A minibinder against a halobacterial restriction endonuclease

The binder covered a largely hydrophobic surface of a restriction endonuclease from Halobacteria. There, loops from near both ends of the target chain lay beside strands bearing three tyrosines, with a few charged side chains among them.

Target sequence: MRNDHTDKTIESPKNEPAPTPLISAADIPIADRPTVHIPEKRVYPLSEHARRIAETWSGTPTDHLTGLLGEDGVAKRLGIAEQLDVEVYTDGGDGGTDLRYRGTTIDVKTVGRHRSDPDLTVDAYSPLNADYYALASRIGETDIRLIGYAPRDFVANASTFRYEDRPYHCVEQEYLFPFL

The starting design, a helical minibinder of 93 residues: MKELQKLKKEKNKNPFAAKVYEYVYQFLVDLQKDIHDDLLEIIGDGELFKKAEKIFDELAKFVVEKLKKGEDFEKVKKEGMKKAEELLKKLKE

This is the structural model for those sequences.
Amino acid sequence: MRNDHTDKTIESPKNEPAPTPLISAADIPIADRPTVHIPEKRVYPLSEHARRIAETWSGTPTDHLTGLLGEDGVAKRLGIAEQLDVEVYTDGGDGGTDLRYRGTTIDVKTVGRHRSDPDLTVDAYSPLNADYYALASRIGETDIRLIGYAPRDFVANASTFRYEDRPYHCVEQEYLFPFL
Amino acid sequence: MKELQKLKKEKNKNPFAAKVYEYVYQFLVDLQKDIHDDLLEIIGDGELFKKAEKIFDELAKFVVEKLKKGEDFEKVKKEGMKKAEELLKKLKE
């Protein structure tokens, strides 16, 4: 899939160039990116929850587990892991719950099984509801590597592309603030 | 072009250039860790972030200039972090 299929100048006109991070996720070697280990005792309940979500919503149990692990990894890194009590997901949660950090909301996007970390992609079909978007990568079964994050406005102003006839914002790593 | 990117392009020319890049990279990483909470406030305000972007670039140039004169990295880093604290404090006034 190629990005840049949408004229972002028309959809998101700007009088001035968007500012960029002085040091970005693109500047951080993969080996230096923070990695959070999710204990197997935590993975098992999340896997059960992912299966329940897949019974109701689109996506595979593996896709949902990957998303839940990413949220858990970011929450753990930020010291807010208590927000992700497994019981919160039991009674109708669909996954993808925004984290709340210092009065803001963070939507975590997690990619699975990559040799190298990709750019941040966010569905452009729906409105952007979070204050920040974070990108994580699932490494093996139990590790979450934290790639970077961007405020909503960076995502809104990013190039878009279409994949399987759906539009996505693409925020390149050079526009992501690194998790440090 | 921002200072770190200039250094990145030159880092393969010789061992000194590589070391300067490494030190400036480490300085900027340490700076962002130190100001993490302030950074979230800054990037949420587009006008404030544009001012901060200039400050960070000036700090990188300050560190580069001193390293190229042969000053000790640990001393330069301490001076750079102190200067950063002063400039960011003025930014938020």

All structures and outcomes came from comparing computed models, and none was measured. Each round made replacements in the reference, the best design up to that point.

Round 1. F56V/D57Y changed the binder's third helix, where F56 rested on target L22 and D57 grazed it. Predicted affinity fell, and the starting design remained the reference. The variant could not be placed reliably on the target, so its contacts offered no explanation.

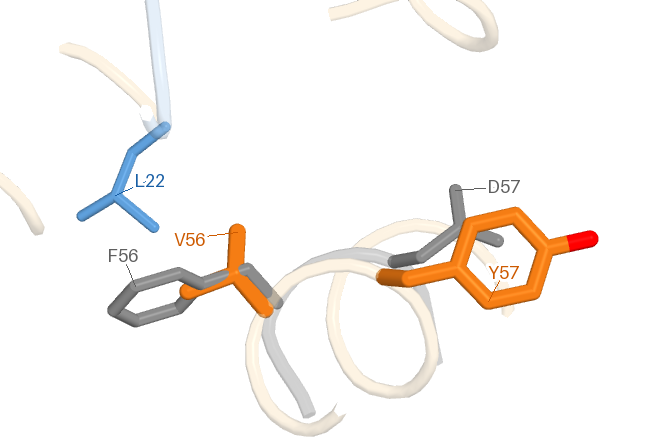
F56V/D57Y near target L22, with old side chains in gray, new ones in orange and target residues in blue. The close-ups each come from a single predicted structure, whose polar contacts are dashed; the text follows the consensus of the predictions, so the two can differ.

Round 2. L4F/Y25F altered the first and second helices. Both old residues touched target I23 and D27, and Y25 also reached target I28. The calculation favored the pair, which became the reference. F4 lay against I23, F25 kept the tyrosine's partners, and binder K8 gained a salt bridge to target D27, although some packing elsewhere was lost. Nonpolar rings may suit these isoleucines, but neither replacement was tested alone.

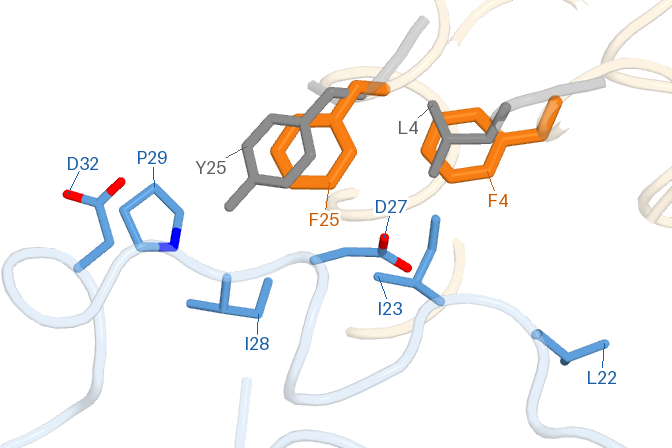
L4F/Y25F beside target I23, D27 and I28.

Round 3. L39F/F49A replaced a leucine that skimmed target L22 and Y149 and a ring that spanned target P19 through L22, F154 and F177. This variant was expected to be a weaker binder. F39 reached F177, but A49 retained only P19, and binder Q32 lost its hydrogen bond to the target backbone. Removing the broad ring probably cost more than the new one supplied.

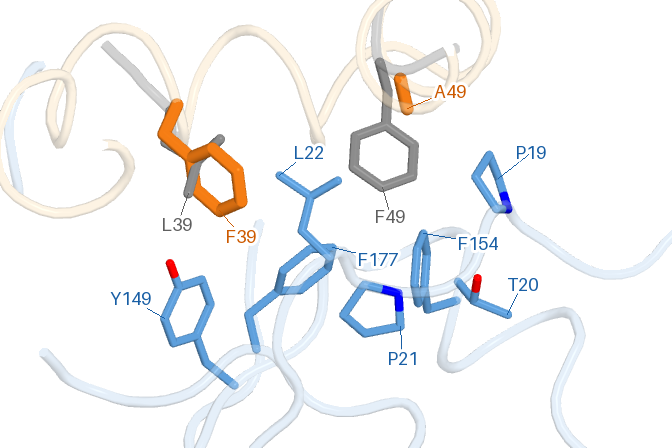
L39F/F49A with target P19, L22, F154 and F177.

Round 4. Q32M/I43F changed the second helix. Q32 had hydrogen-bonded to the backbone of target I23 and touched L180, while I43 sat against target Y132, Y149 and F177. Predicted affinity decreased sharply. M32 packed against target I23, P178 and L180 without the hydrogen bond, and F43 kept only F177. The missing amide, a poorly fitting ring or both could have been responsible.

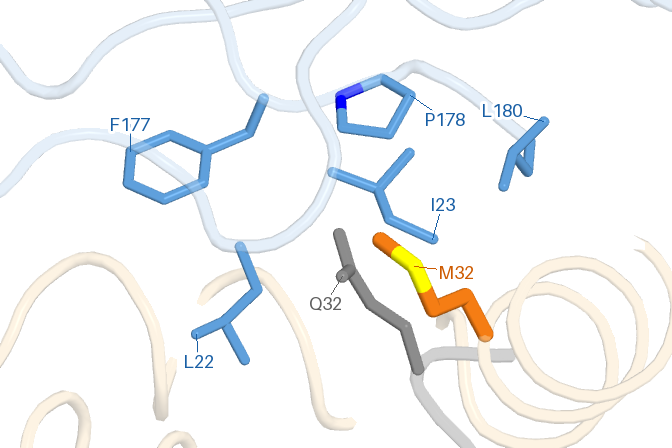
Q32M beside target I23, P178 and L180.

Round 5. F25N/V29Y replaced the ring lying on target I23, D27 and I28 and the valine touching target L180. The result was a predicted loss. Y29 added a contact with I28, but N25 hardly reached the target, suggesting that a small polar residue left this patch poorly covered.

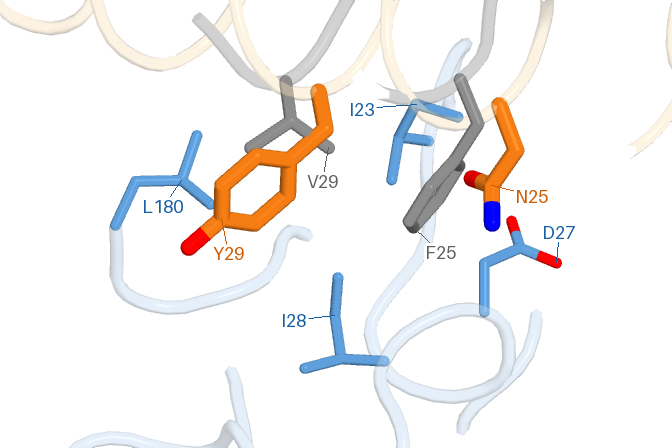
F25N/V29Y with target I23, D27, I28 and L180.

Round 6. F4H/F56L exchanged the phenylalanines on target I23 and L22, respectively. The pair was disfavored by the calculation. Both new residues kept those partners, but binder M1 lost target L22 and binder Q32 lost target L180. Smaller side chains, one of them polar, may have buried the target loop less well.

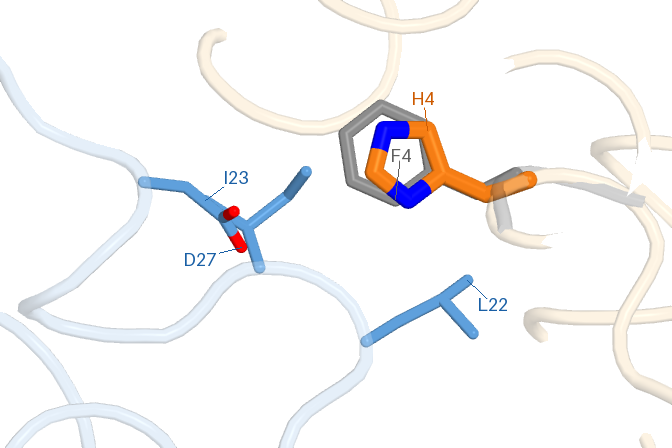
F4H near target L22, I23 and D27.

Round 7. H36F/G44M changed two second-helix residues, a histidine in marginal contact with target L78 and Y149 and a glycine just reaching target Y132. Predicted affinity rose greatly, and both replacements were carried forward in the new reference. F36 settled among target L78, Y101, Y149 and F179, while M44 covered target D131, Y132 and P151. Binder I43 also gained P151. The pair apparently filled underused hydrophobic surface, though this round could not divide the credit.

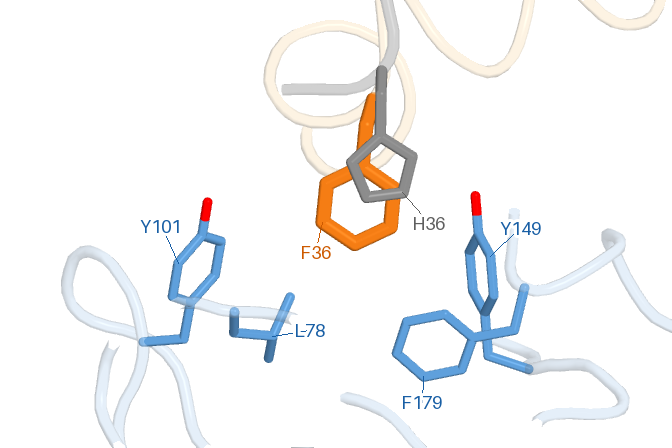
H36F with target L78, Y101, Y149 and F179.

Round 8. F36W/I43M enlarged the ring in that pocket and replaced the isoleucine on target Y132, Y149, P151 and F177. A large predicted loss followed. W36 hydrogen-bonded to target Y101 but gave up L78 and F179, M43 lost Y132, and binder L40 and M44 also shed contacts. Tryptophan may have been too bulky to seat the helix well.

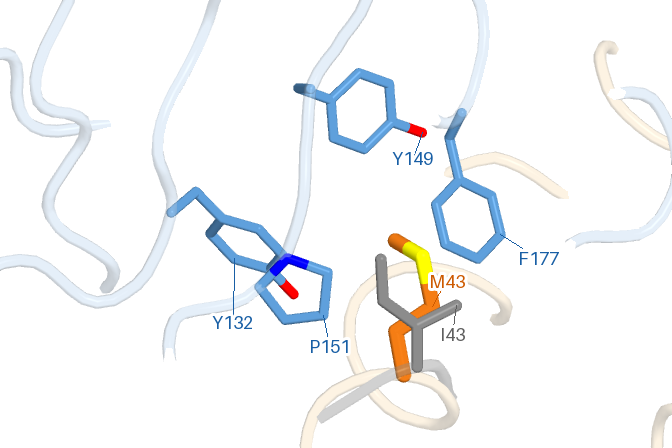
I43M among target Y132, Y149, P151 and F177.

Round 9. F4A/F36W removed the ring on target I23 and again enlarged the one among target L78, Y101, Y149 and F179. The calculation strongly disfavored it. A4 made no lasting contact, and W36 once more bonded to Y101 while losing F179. That bond seemed a poor trade for phenylalanine's fit, although a second replacement accompanied tryptophan both times.

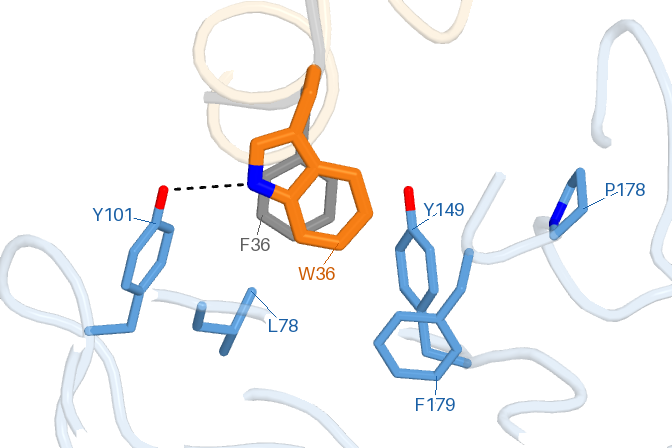
F36W with target L78, Y101, Y149 and F179.

Round 10. K8H/I43Y replaced the lysine paired with target D27 and the isoleucine on target Y132, Y149, P151 and F177. Predicted affinity decreased. H8 had no stable partner, while Y43 reached target P21 but left Y149 and P151. Both the broken salt bridge and the bulkier side chain at binder position 43 plausibly contributed.

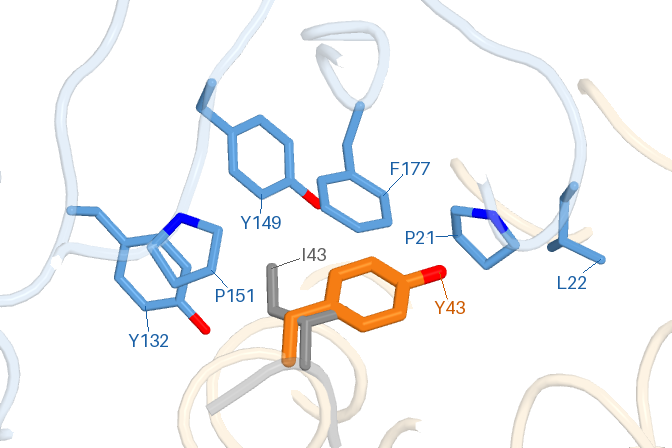
I43Y near target P21, Y132, Y149, P151 and F177.

Round 11. A52L/D57E changed two third-helix residues that had no consistent target contact. Predicted affinity was essentially unchanged, and the reference was kept. L52 reached target L22, E57 remained free, and binder K33 came near the like-charged target R77. The added packing may have been minor, or offset by that repulsion and by contacts lost at binder I43 and M44.

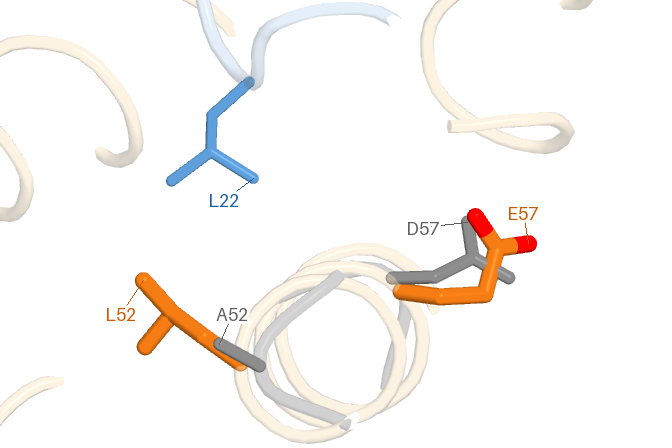
A52L/D57E near target L22.

Round 12. Q32Y/F36H replaced the glutamine that touched target L22 and bonded to the I23 backbone, and returned histidine to the pocket of target L78, Y101, Y149 and F179. The design was expected to be a much weaker binder. Y32 touched target I23, P178 and L180 without the hydrogen bond, and H36 only brushed L78. Losing the pocket contacts probably mattered, and losing the bond may have added to the cost.

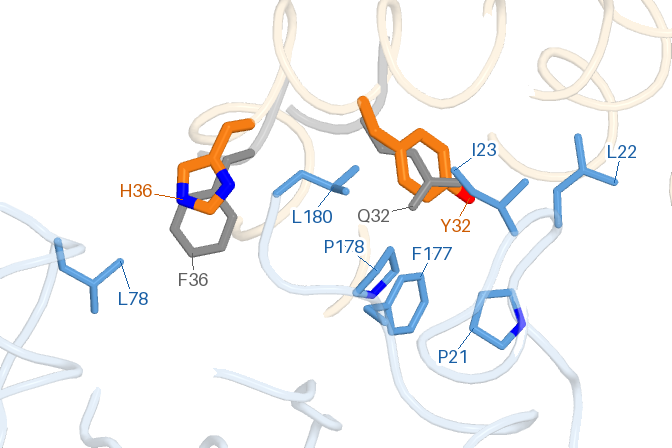
Q32Y/F36H with target I23, L78, P178 and L180.

Round 13. V29M/M44K altered the valine on target I23 and L180 and the methionine on target D131, Y132 and P151. The calculation showed no clear preference, so the reference stood. M29 shifted to target I28, while K44 kept Y132, lost P151 and formed a salt bridge with D131. Charge pairing may have compensated for the lost packing.

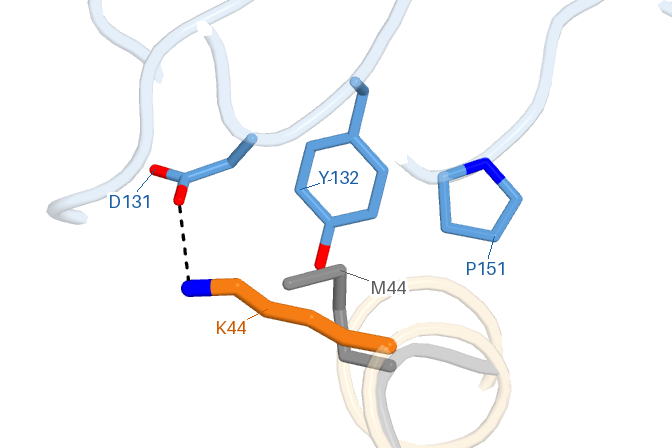
M44K beside target D131, Y132 and P151.

Round 14. I43V/F56V shortened the isoleucine on target Y132, Y149, P151 and F177 and removed the ring on target L22. Predicted affinity held about level, and neither replacement was kept. V43 traded Y149 for target P19, and V56 scarcely met L22. Valine, branched and nonpolar like isoleucine, seemed an adequate substitute at position 43, and the ring at 56 appeared dispensable in this setting.

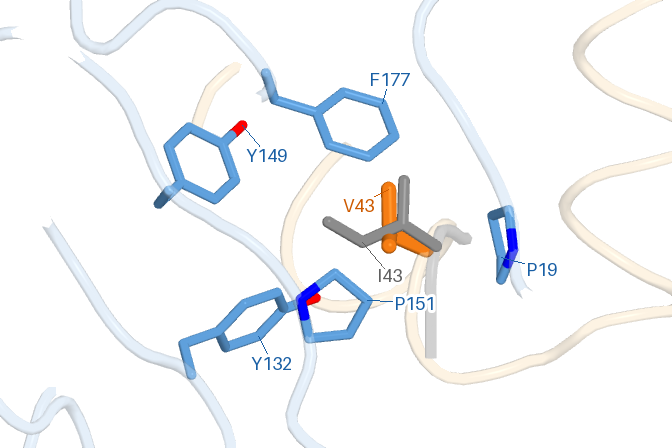
I43V with target P19, Y132, Y149, P151 and F177.

Round 15. K33I/I43N replaced the lysine lying on target L180 and, again, the isoleucine on target Y132, Y149, P151 and F177. Predicted affinity fell steeply. I33 still touched L180, whereas N43 lost Y149 and P151. A polar amide was probably costly to bury among these rings.

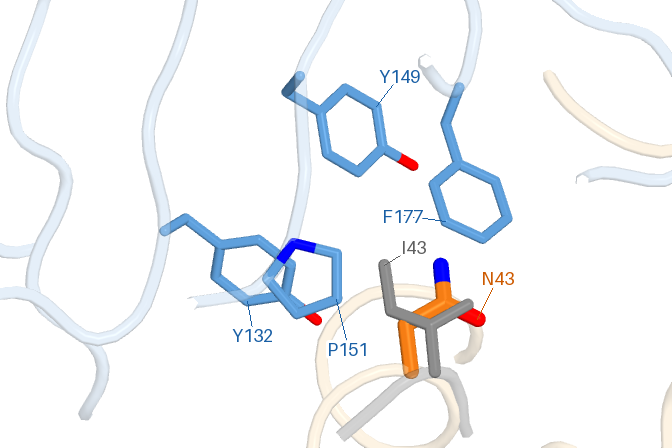
I43N among target Y132, Y149, P151 and F177.

Round 16. M1V/K33I changed the binder's first residue, which touched target L22, and the same lysine on target L180. There was no appreciable predicted gain or loss, and the reference stayed. V1 made no steady contact and I33 kept L180. Because K33I was tolerated here, I43N was the likely cause of the preceding loss.

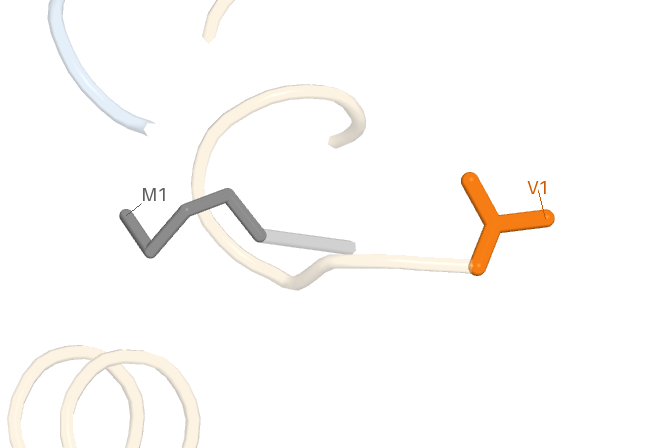
M1V, with the old binder laid onto the new pose and no target residue close enough to draw.

Round 17. Q32H/E41L replaced the glutamine on target L22 and I23 and a glutamate at the edge of target Y132. Predicted affinity remained about the same, leaving the reference in place. H32 touched I23 without the backbone hydrogen bond, and L41 only grazed target R102, T104 and Y132. Binder F4 and L28 gained contacts with target L22, perhaps compensating, so the bond did not appear indispensable.

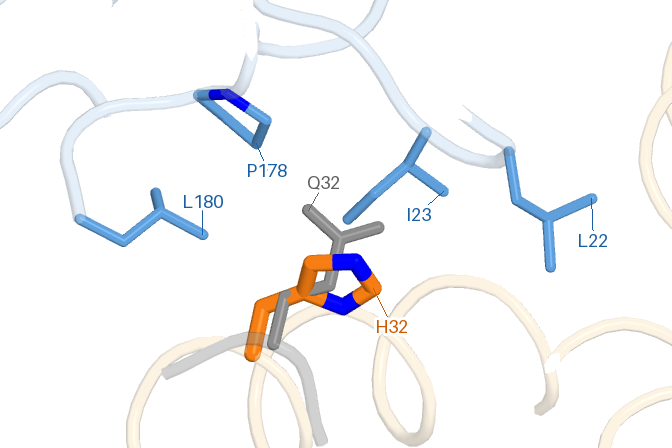
Q32H near target L22, I23, P178 and L180.

The best design overall was the reference from round 7, carrying L4F/Y25F/H36F/G44M. Its interface was modelled with confidence, and it was expected to be a far stronger binder than the starting design.

Final sequence: MKEFQKLKKEKNKNPFAAKVYEYVFQFLVDLQKDIFDDLLEIIMDGELFKKAEKIFDELAKFVVEKLKKGEDFEKVKKEGMKKAEELLKKLKE

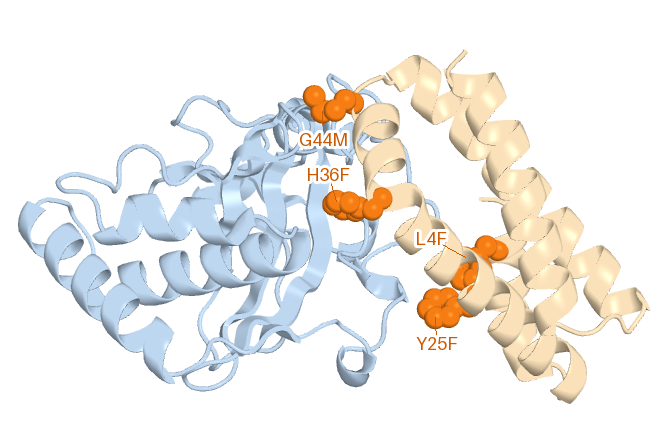
The final complex, with the target in pale blue, the binder in pale orange and the side chains of L4F/Y25F/H36F/G44M as orange spheres.

The predictions favored a second helix with closely fitted hydrophobic side chains. Binder position 36 did best with phenylalanine against target L78, Y101, Y149 and F179, and position 43 with isoleucine or valine against target Y132, P151 and F177. Position 44 accommodated methionine or a lysine paired with target D131. Binder D37, salt-bridged to target R102, and binder L40, set among the target's tyrosines, were never varied.

Around target I23, D27 and I28, the predictions favored phenylalanines at binder positions 4 and 25, lysine at 8, and glutamine or histidine at 32. Binder positions 1, 33, 41 and 52 tolerated the replacements tried. Disfavored designs carried histidine or tryptophan at 36, an aromatic residue, methionine or asparagine at 43, methionine or tyrosine at 32, or small or polar residues at 4, 25 or 49. Those are the choices to avoid, with the caution that every replacement was assessed as part of a pair.